A binder for this site on the bacterial DUF4325 domain-containing protein has to cover exposed leucine, valine and phenylalanine side chains while accommodating the acids and arginines around them. Burying the greasy patches pays, but burying an unpartnered charge costs. Every structure and binding outcome here comes from a prediction, with nothing measured.

Target: MTLPIDLKEILRQTVADGYGDLVTRRTGQAVRSGIERILSRLDGETVLIDFGSVRCLDLSCADEIVGRLLRERAQERSFVLLNVDDGHREAIEFVLERNNLAALAKTKSGELQILGTLSEPARRAFAALVRLGEATAEELAQETSLPPESAGELLEELCRLRLVLRAAGRYRAPVR

Starting 72-residue minibinder: SRLERLLRRDAEAFLDYASRRLGRDLSAIPLDELMAFSAREMGPDDFSLYPPGSGERHAELVAEKYAARIAA

The binder lays its first helix across the site and adds contacts from a loop around its F47. Substitutions always refer to the binder, and each design is compared with the running best, initially the starting sequence.

The first design makes D10N. In helix 1, D10 packs against the target's D58, despite their like charges, and hydrogen bonds to the backbone of target L59. The substitution is predicted to be deleterious, and no reliable pose emerges. Removing the repulsion looks attractive, but a carboxylate may accept that backbone hydrogen bond better than an amide does.

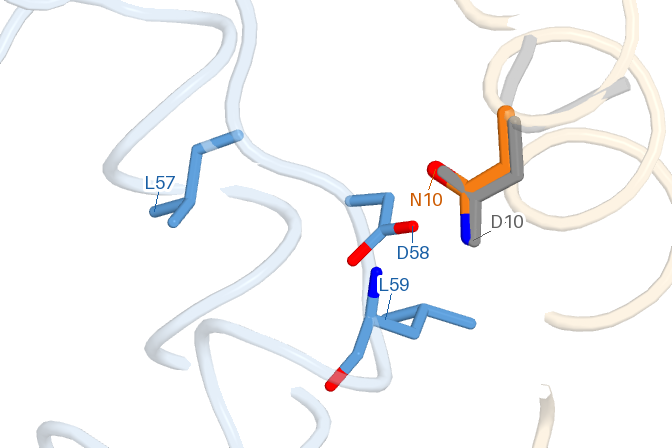
D10N beside target L57, D58 and L59, with the old side chain gray, the new one orange and target residues blue. Dashes in these pictures mark polar contacts in a single prediction; the text follows the consensus of the predictions, so the two can differ.

D10H comes paired with Y17V, further along the helix, where the tyrosine rests on target V23 and T24. Together they are predicted to be strongly deleterious, leaving the pose uncertain. Histidine may fit the aspartate's spot poorly and valine has less reach than tyrosine, but their effects cannot be separated.

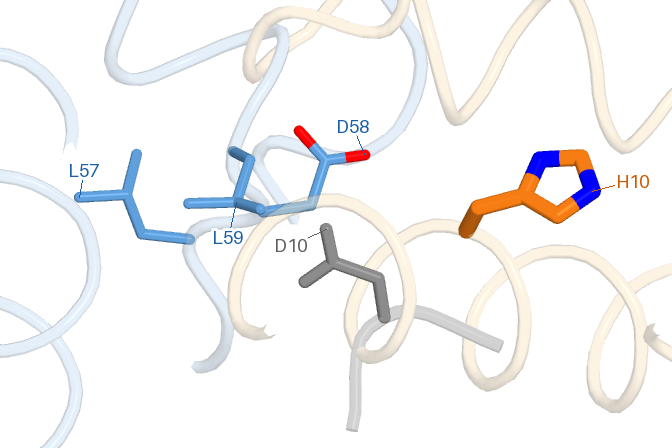
D10H near target L57, D58 and L59, with the variant laid onto the earlier pose.

Next, D10L replaces the same hydrogen-bonding aspartate, and R21Q changes a helix 1 arginine that grazes target V15 and A16. This design is predicted to be strongly deleterious and has no dependable pose. Leucine's side chain cannot hydrogen bond, which fits the idea that position 10 needs a good acceptor.

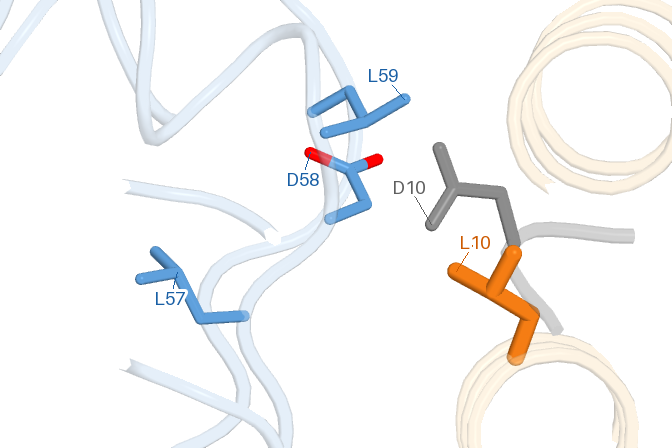
D10L next to target L57, D58 and L59.

A13H enlarges a helix 1 alanine that sits against target C56. The prediction is neutral, so the running best stands. Histidine keeps the same contact, suggesting room for a ring here but little to gain from it.

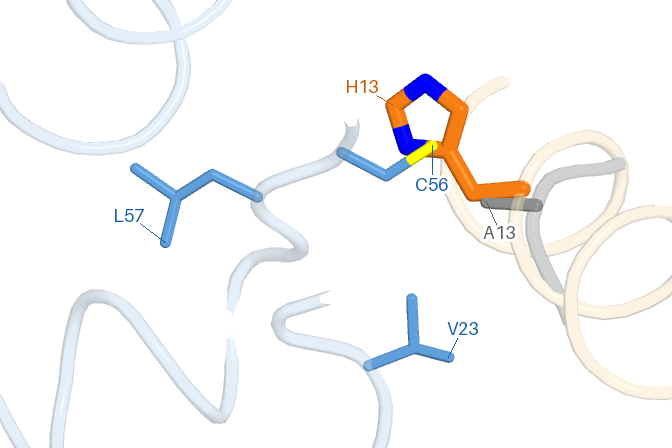
A13H with target V23, C56 and L57.

F14A trims a helix 1 phenylalanine lying on target V23 and T24, while G55A alters a helix 3 glycine that skims target T24 and R26. The pair is predicted to be strongly deleterious, with no clear placement of the binder. Lost nonpolar cover is plausible, as is crowding from the methyl added at 55.

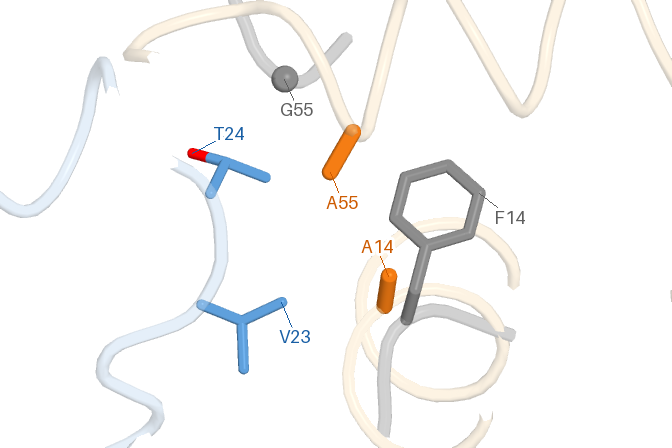
G55A and F14A near target V23 and T24, with the variant laid onto the earlier pose.

R9E and F14D put two acids into helix 1. R9 forms a salt bridge with target E90 and both packs against target G87 and hydrogen bonds to its backbone, while F14 covers target V23 and T24. The outcome is predicted to be strongly deleterious, and the pose is unresolved. One acid would face a glutamate and the other a valine, so either could be responsible.

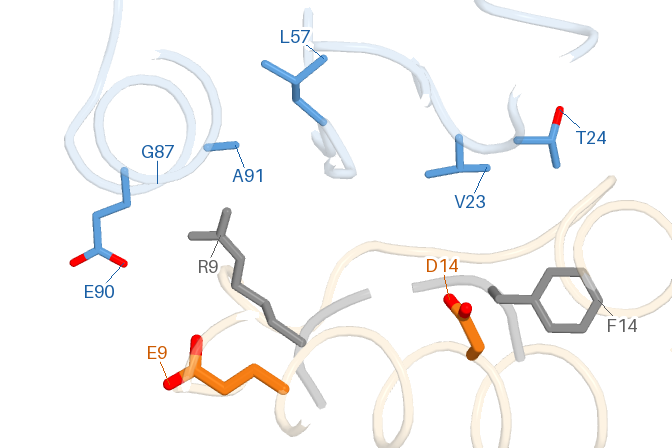
R9E and F14D with target V23, T24, G87 and E90.

Another design combines L6Y with F14Y, the latter again over target V23 and T24. L6 nestles among target L59, E90 and F94. This too is predicted to be strongly deleterious, without a trustworthy pose. Tyrosine may be too bulky for the leucine's niche, or the added hydroxyl at 14 may lack a partner.

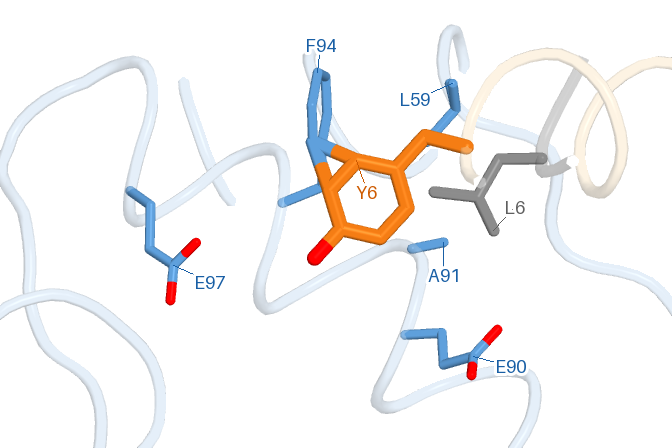
L6Y among target L59, E90, A91 and F94.

L3P changes a leucine that leans on target F94, and R9Q replaces the arginine linking to target G87 and E90. The combination is predicted to be strongly deleterious, and the binder cannot be placed with confidence. Proline could distort the start of helix 1, so this says little about glutamine alone.

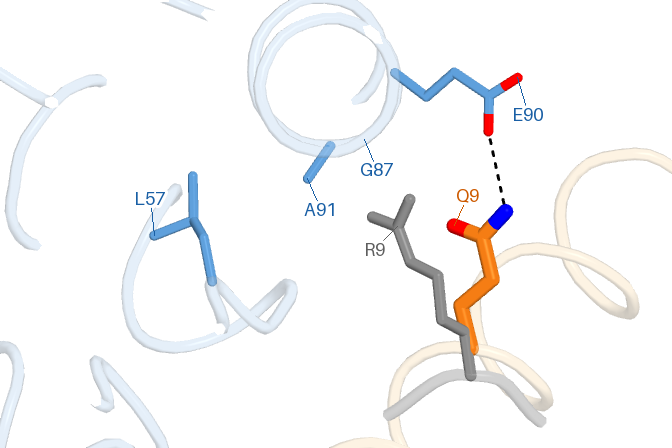
R9Q beside target L57, G87, E90 and A91.

F14A returns with F47T, shrinking both the ring over target V23 and T24 and the loop ring that contacts target L59, D63, F94, V95 and R98. The design is predicted to be strongly deleterious and yields no reliable pose. Giving up two aromatic contacts probably leaves too little nonpolar surface buried.

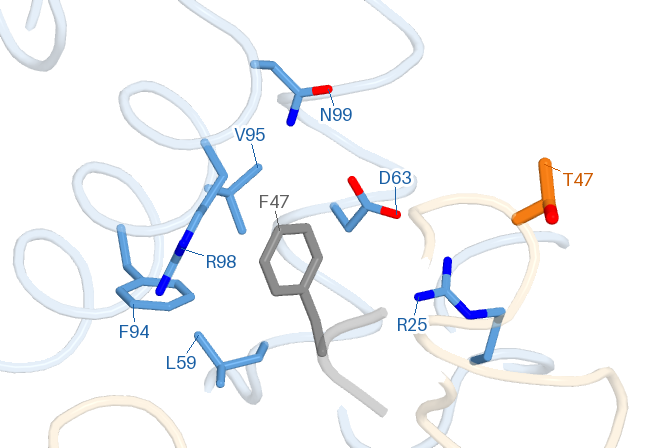
F47T near target L59, D63, F94, V95 and R98, with the variant laid onto the earlier pose.

R9S shortens the partner of target G87 and E90, while F14W enlarges the ring on target V23 and T24. These substitutions are predicted to be strongly deleterious, again with an uncertain pose. An indole may not fit where a phenyl does, though serine could share the blame.

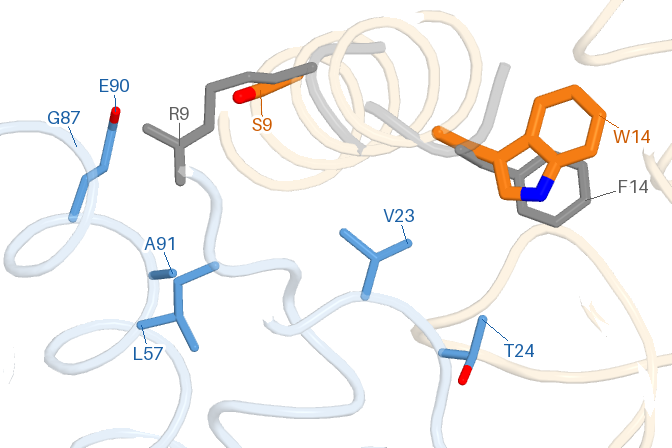
R9S and F14W with target V23, T24, G87 and E90.

A13L adds bulk against target C56, and F14M puts a flexible chain in place of the ring on target V23 and T24. The result is predicted to be strongly deleterious, with no convincing pose. Since histidine is tolerated at 13, suspicion falls on losing F14, but none of these designs changes F14 alone.

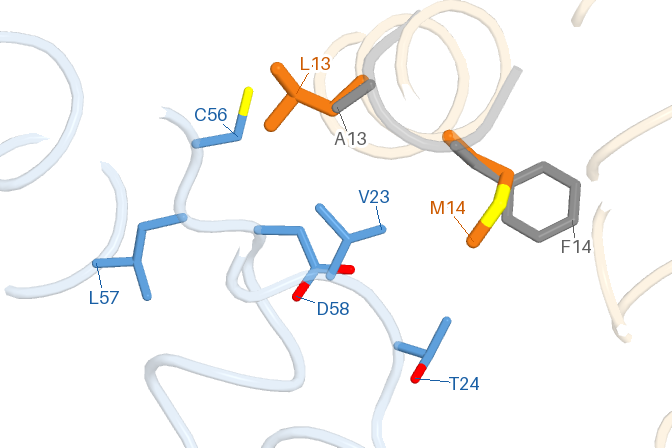
A13L and F14M near target V23, T24 and C56.

S48D alters a loop serine that brushes target R25 and S60. It comes with A68E in helix 3, where the alanine has no stable target contact. The pair is predicted to be beneficial and becomes the running best. D48 packs and forms a salt bridge with target R25 and hydrogen bonds to target S60, although binder L6 loses target E90 and binder Y17 loses target T24. E68 makes no steady contact, so the new charge pair is the likelier explanation.

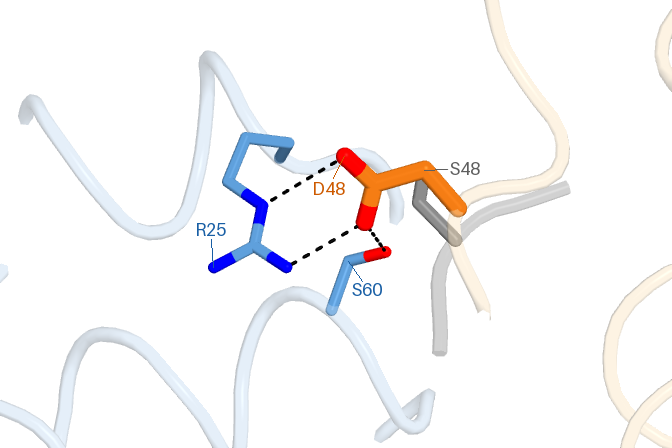
S48D with target R25 and S60.

On that background, Y50F removes the hydroxyl from a loop tyrosine resting on target T24, and A59V changes a helix 3 residue without lasting target contact. This is predicted to be beneficial, and both are carried forward. F50 keeps its packing and gains a backbone-to-backbone hydrogen bond with target R25, which binder P52 now also touches. Binder R21 loses a hydrogen bond to the backbone of target V15. The loop may settle better without the hydroxyl, though binder V59, still off the interface, could help indirectly.

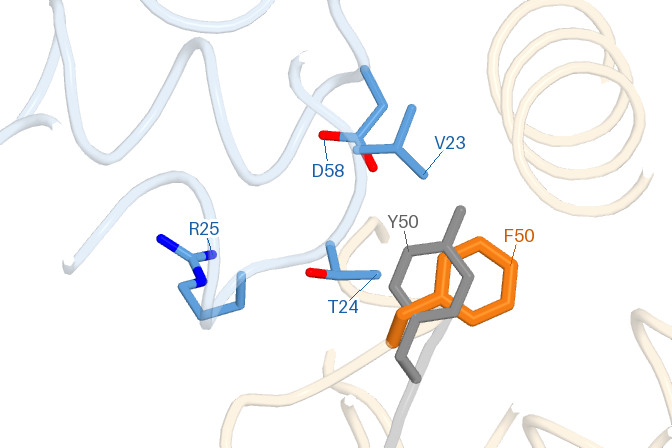
Y50F near target V23, T24, R25 and D58.

L49K and F50L change neighbors in the loop: L49 only grazes target S60, while F50 holds target T24 and R25. They are predicted to be strongly deleterious. The pose shifts and neither new residue makes steady contact. Binder L6 regains target E90, but binder F47 leaves target F94, and salt bridges from binder D46 to target R98 and binder D48 to target R25 disappear. The changes appear to unseat the loop.

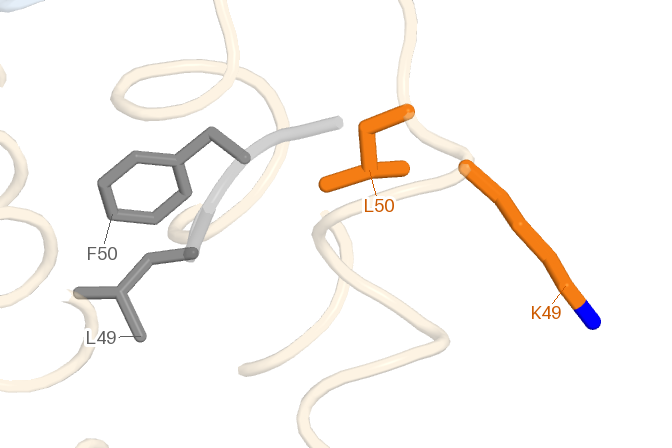
F50L and L49K, with the old binder laid onto the new pose and no target residue near enough to draw.

R9Q is now tried alone, removing the arginine's salt bridge to target E90 and hydrogen bond to target G87. It is predicted to be strongly beneficial and gives a new running best. Q9 only skims those residues, and the pose moves. Binder L6 gains target E90 and A91, and binder Y17 regains target T24, while binder F14 leaves target V23 and T24 and binder D10 stops packing on target L59. The arginine may have held the helix in a less favorable position. The earlier result with R9Q could reflect L3P or the different background.

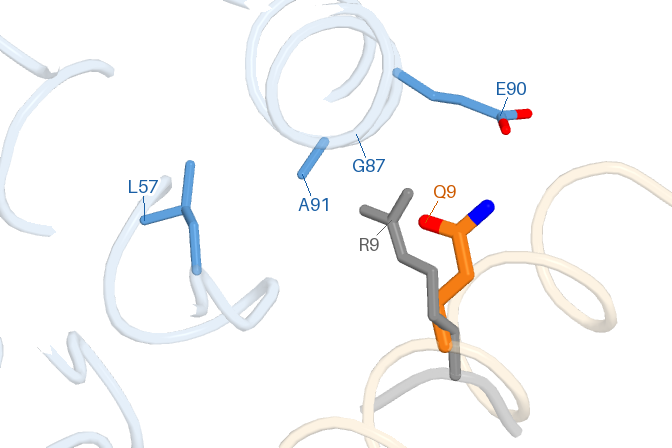
R9Q alone, beside target L57, G87, E90 and A91.

D48S and F50Y restore two starting residues. In the current pose, D48 lightly touches target R25 and R68, and F50 packs on target L59. The reversal is predicted to be strongly deleterious. The pose shifts, with S48 grazing target R25 and S60 and Y50 barely reaching S60. Binder D45 loses its hold on target R25, binder L6 leaves target A91, and binder D16 approaches the like-charged target D21. At least one of D48 and F50 therefore seems to support the loop's placement.

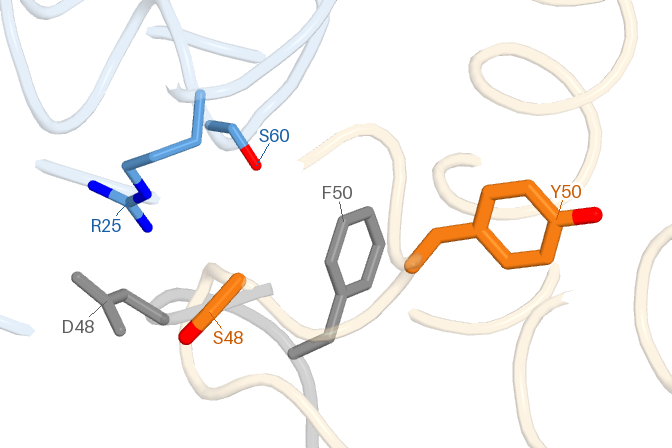
F50Y and D48S near target R25 and S60, with the old binder laid onto the new pose.

Q9N shortens the glutamine skimming target G87 and E90, and D16K reverses the charge of a helix 1 residue packed on target C56. This design is predicted to be strongly deleterious. N9 just reaches target E90, and K16 has no stable contact. In the shifted pose, binder D10 and F47 pack on target L59, and F47 on target D63, but binder Y17 loses target T24 and binder D45 loses target R25. Lysine may be repelled by target R55, though the contacts do not settle the cause.

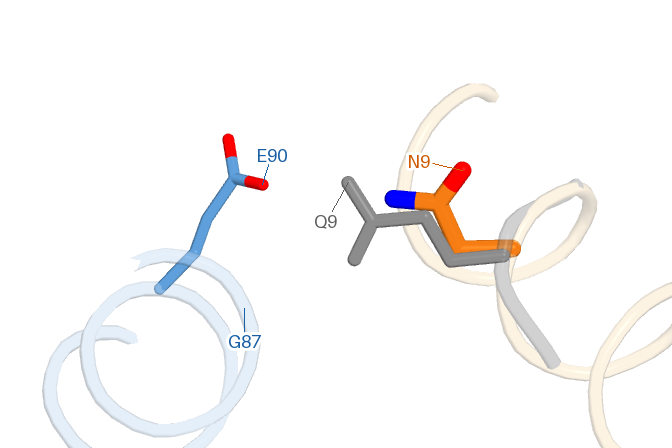
Q9N beside target G87 and E90.

The best design overall carries R9Q, S48D, Y50F, A59V and A68E. It is predicted to bind far better than the start, with a confidently modelled interface.

Final sequence: SRLERLLRQDAEAFLDYASRRLGRDLSAIPLDELMAFSAREMGPDDFDLFPPGSGERHVELVAEKYAERIAA

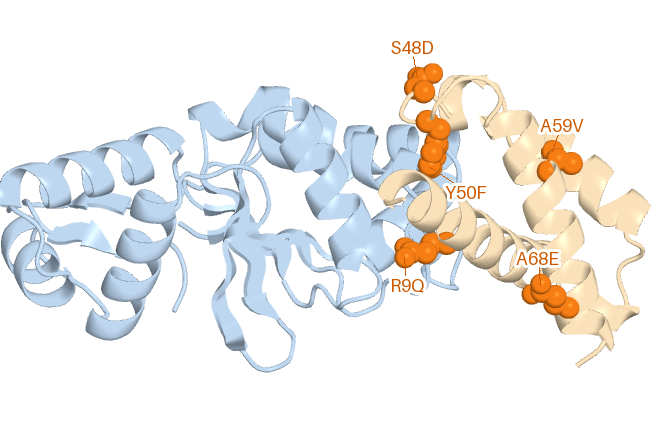
The final complex, with the target pale blue, the binder pale orange and side chains that differ from the start as orange spheres.

The predictions favor nonpolar cover for target L59 and F94, supplied by binder L3, L6, L49 and F50, with L49 taking over much of the patch first held by F47. Along helix 1, they favor aspartate at 10 for the backbone of target L59 and, once the loop is revised, glutamine over arginine at 9. The best model also has binder Y17 over target V23 and T24, and salt bridges from binder R2, R5 and R20 to target E97, E90 and D21. An acidic loop suits target R25, which binder D45 and D46 hold in that model, and D48 with F50 is preferred to serine with tyrosine.

Avoid replacing D10 merely because it sits near another acid. On evidence from paired substitutions only, be wary of proline at 3, lysine at 16 or 49, and changing F14, even though that ring loses its target contacts in the best pose.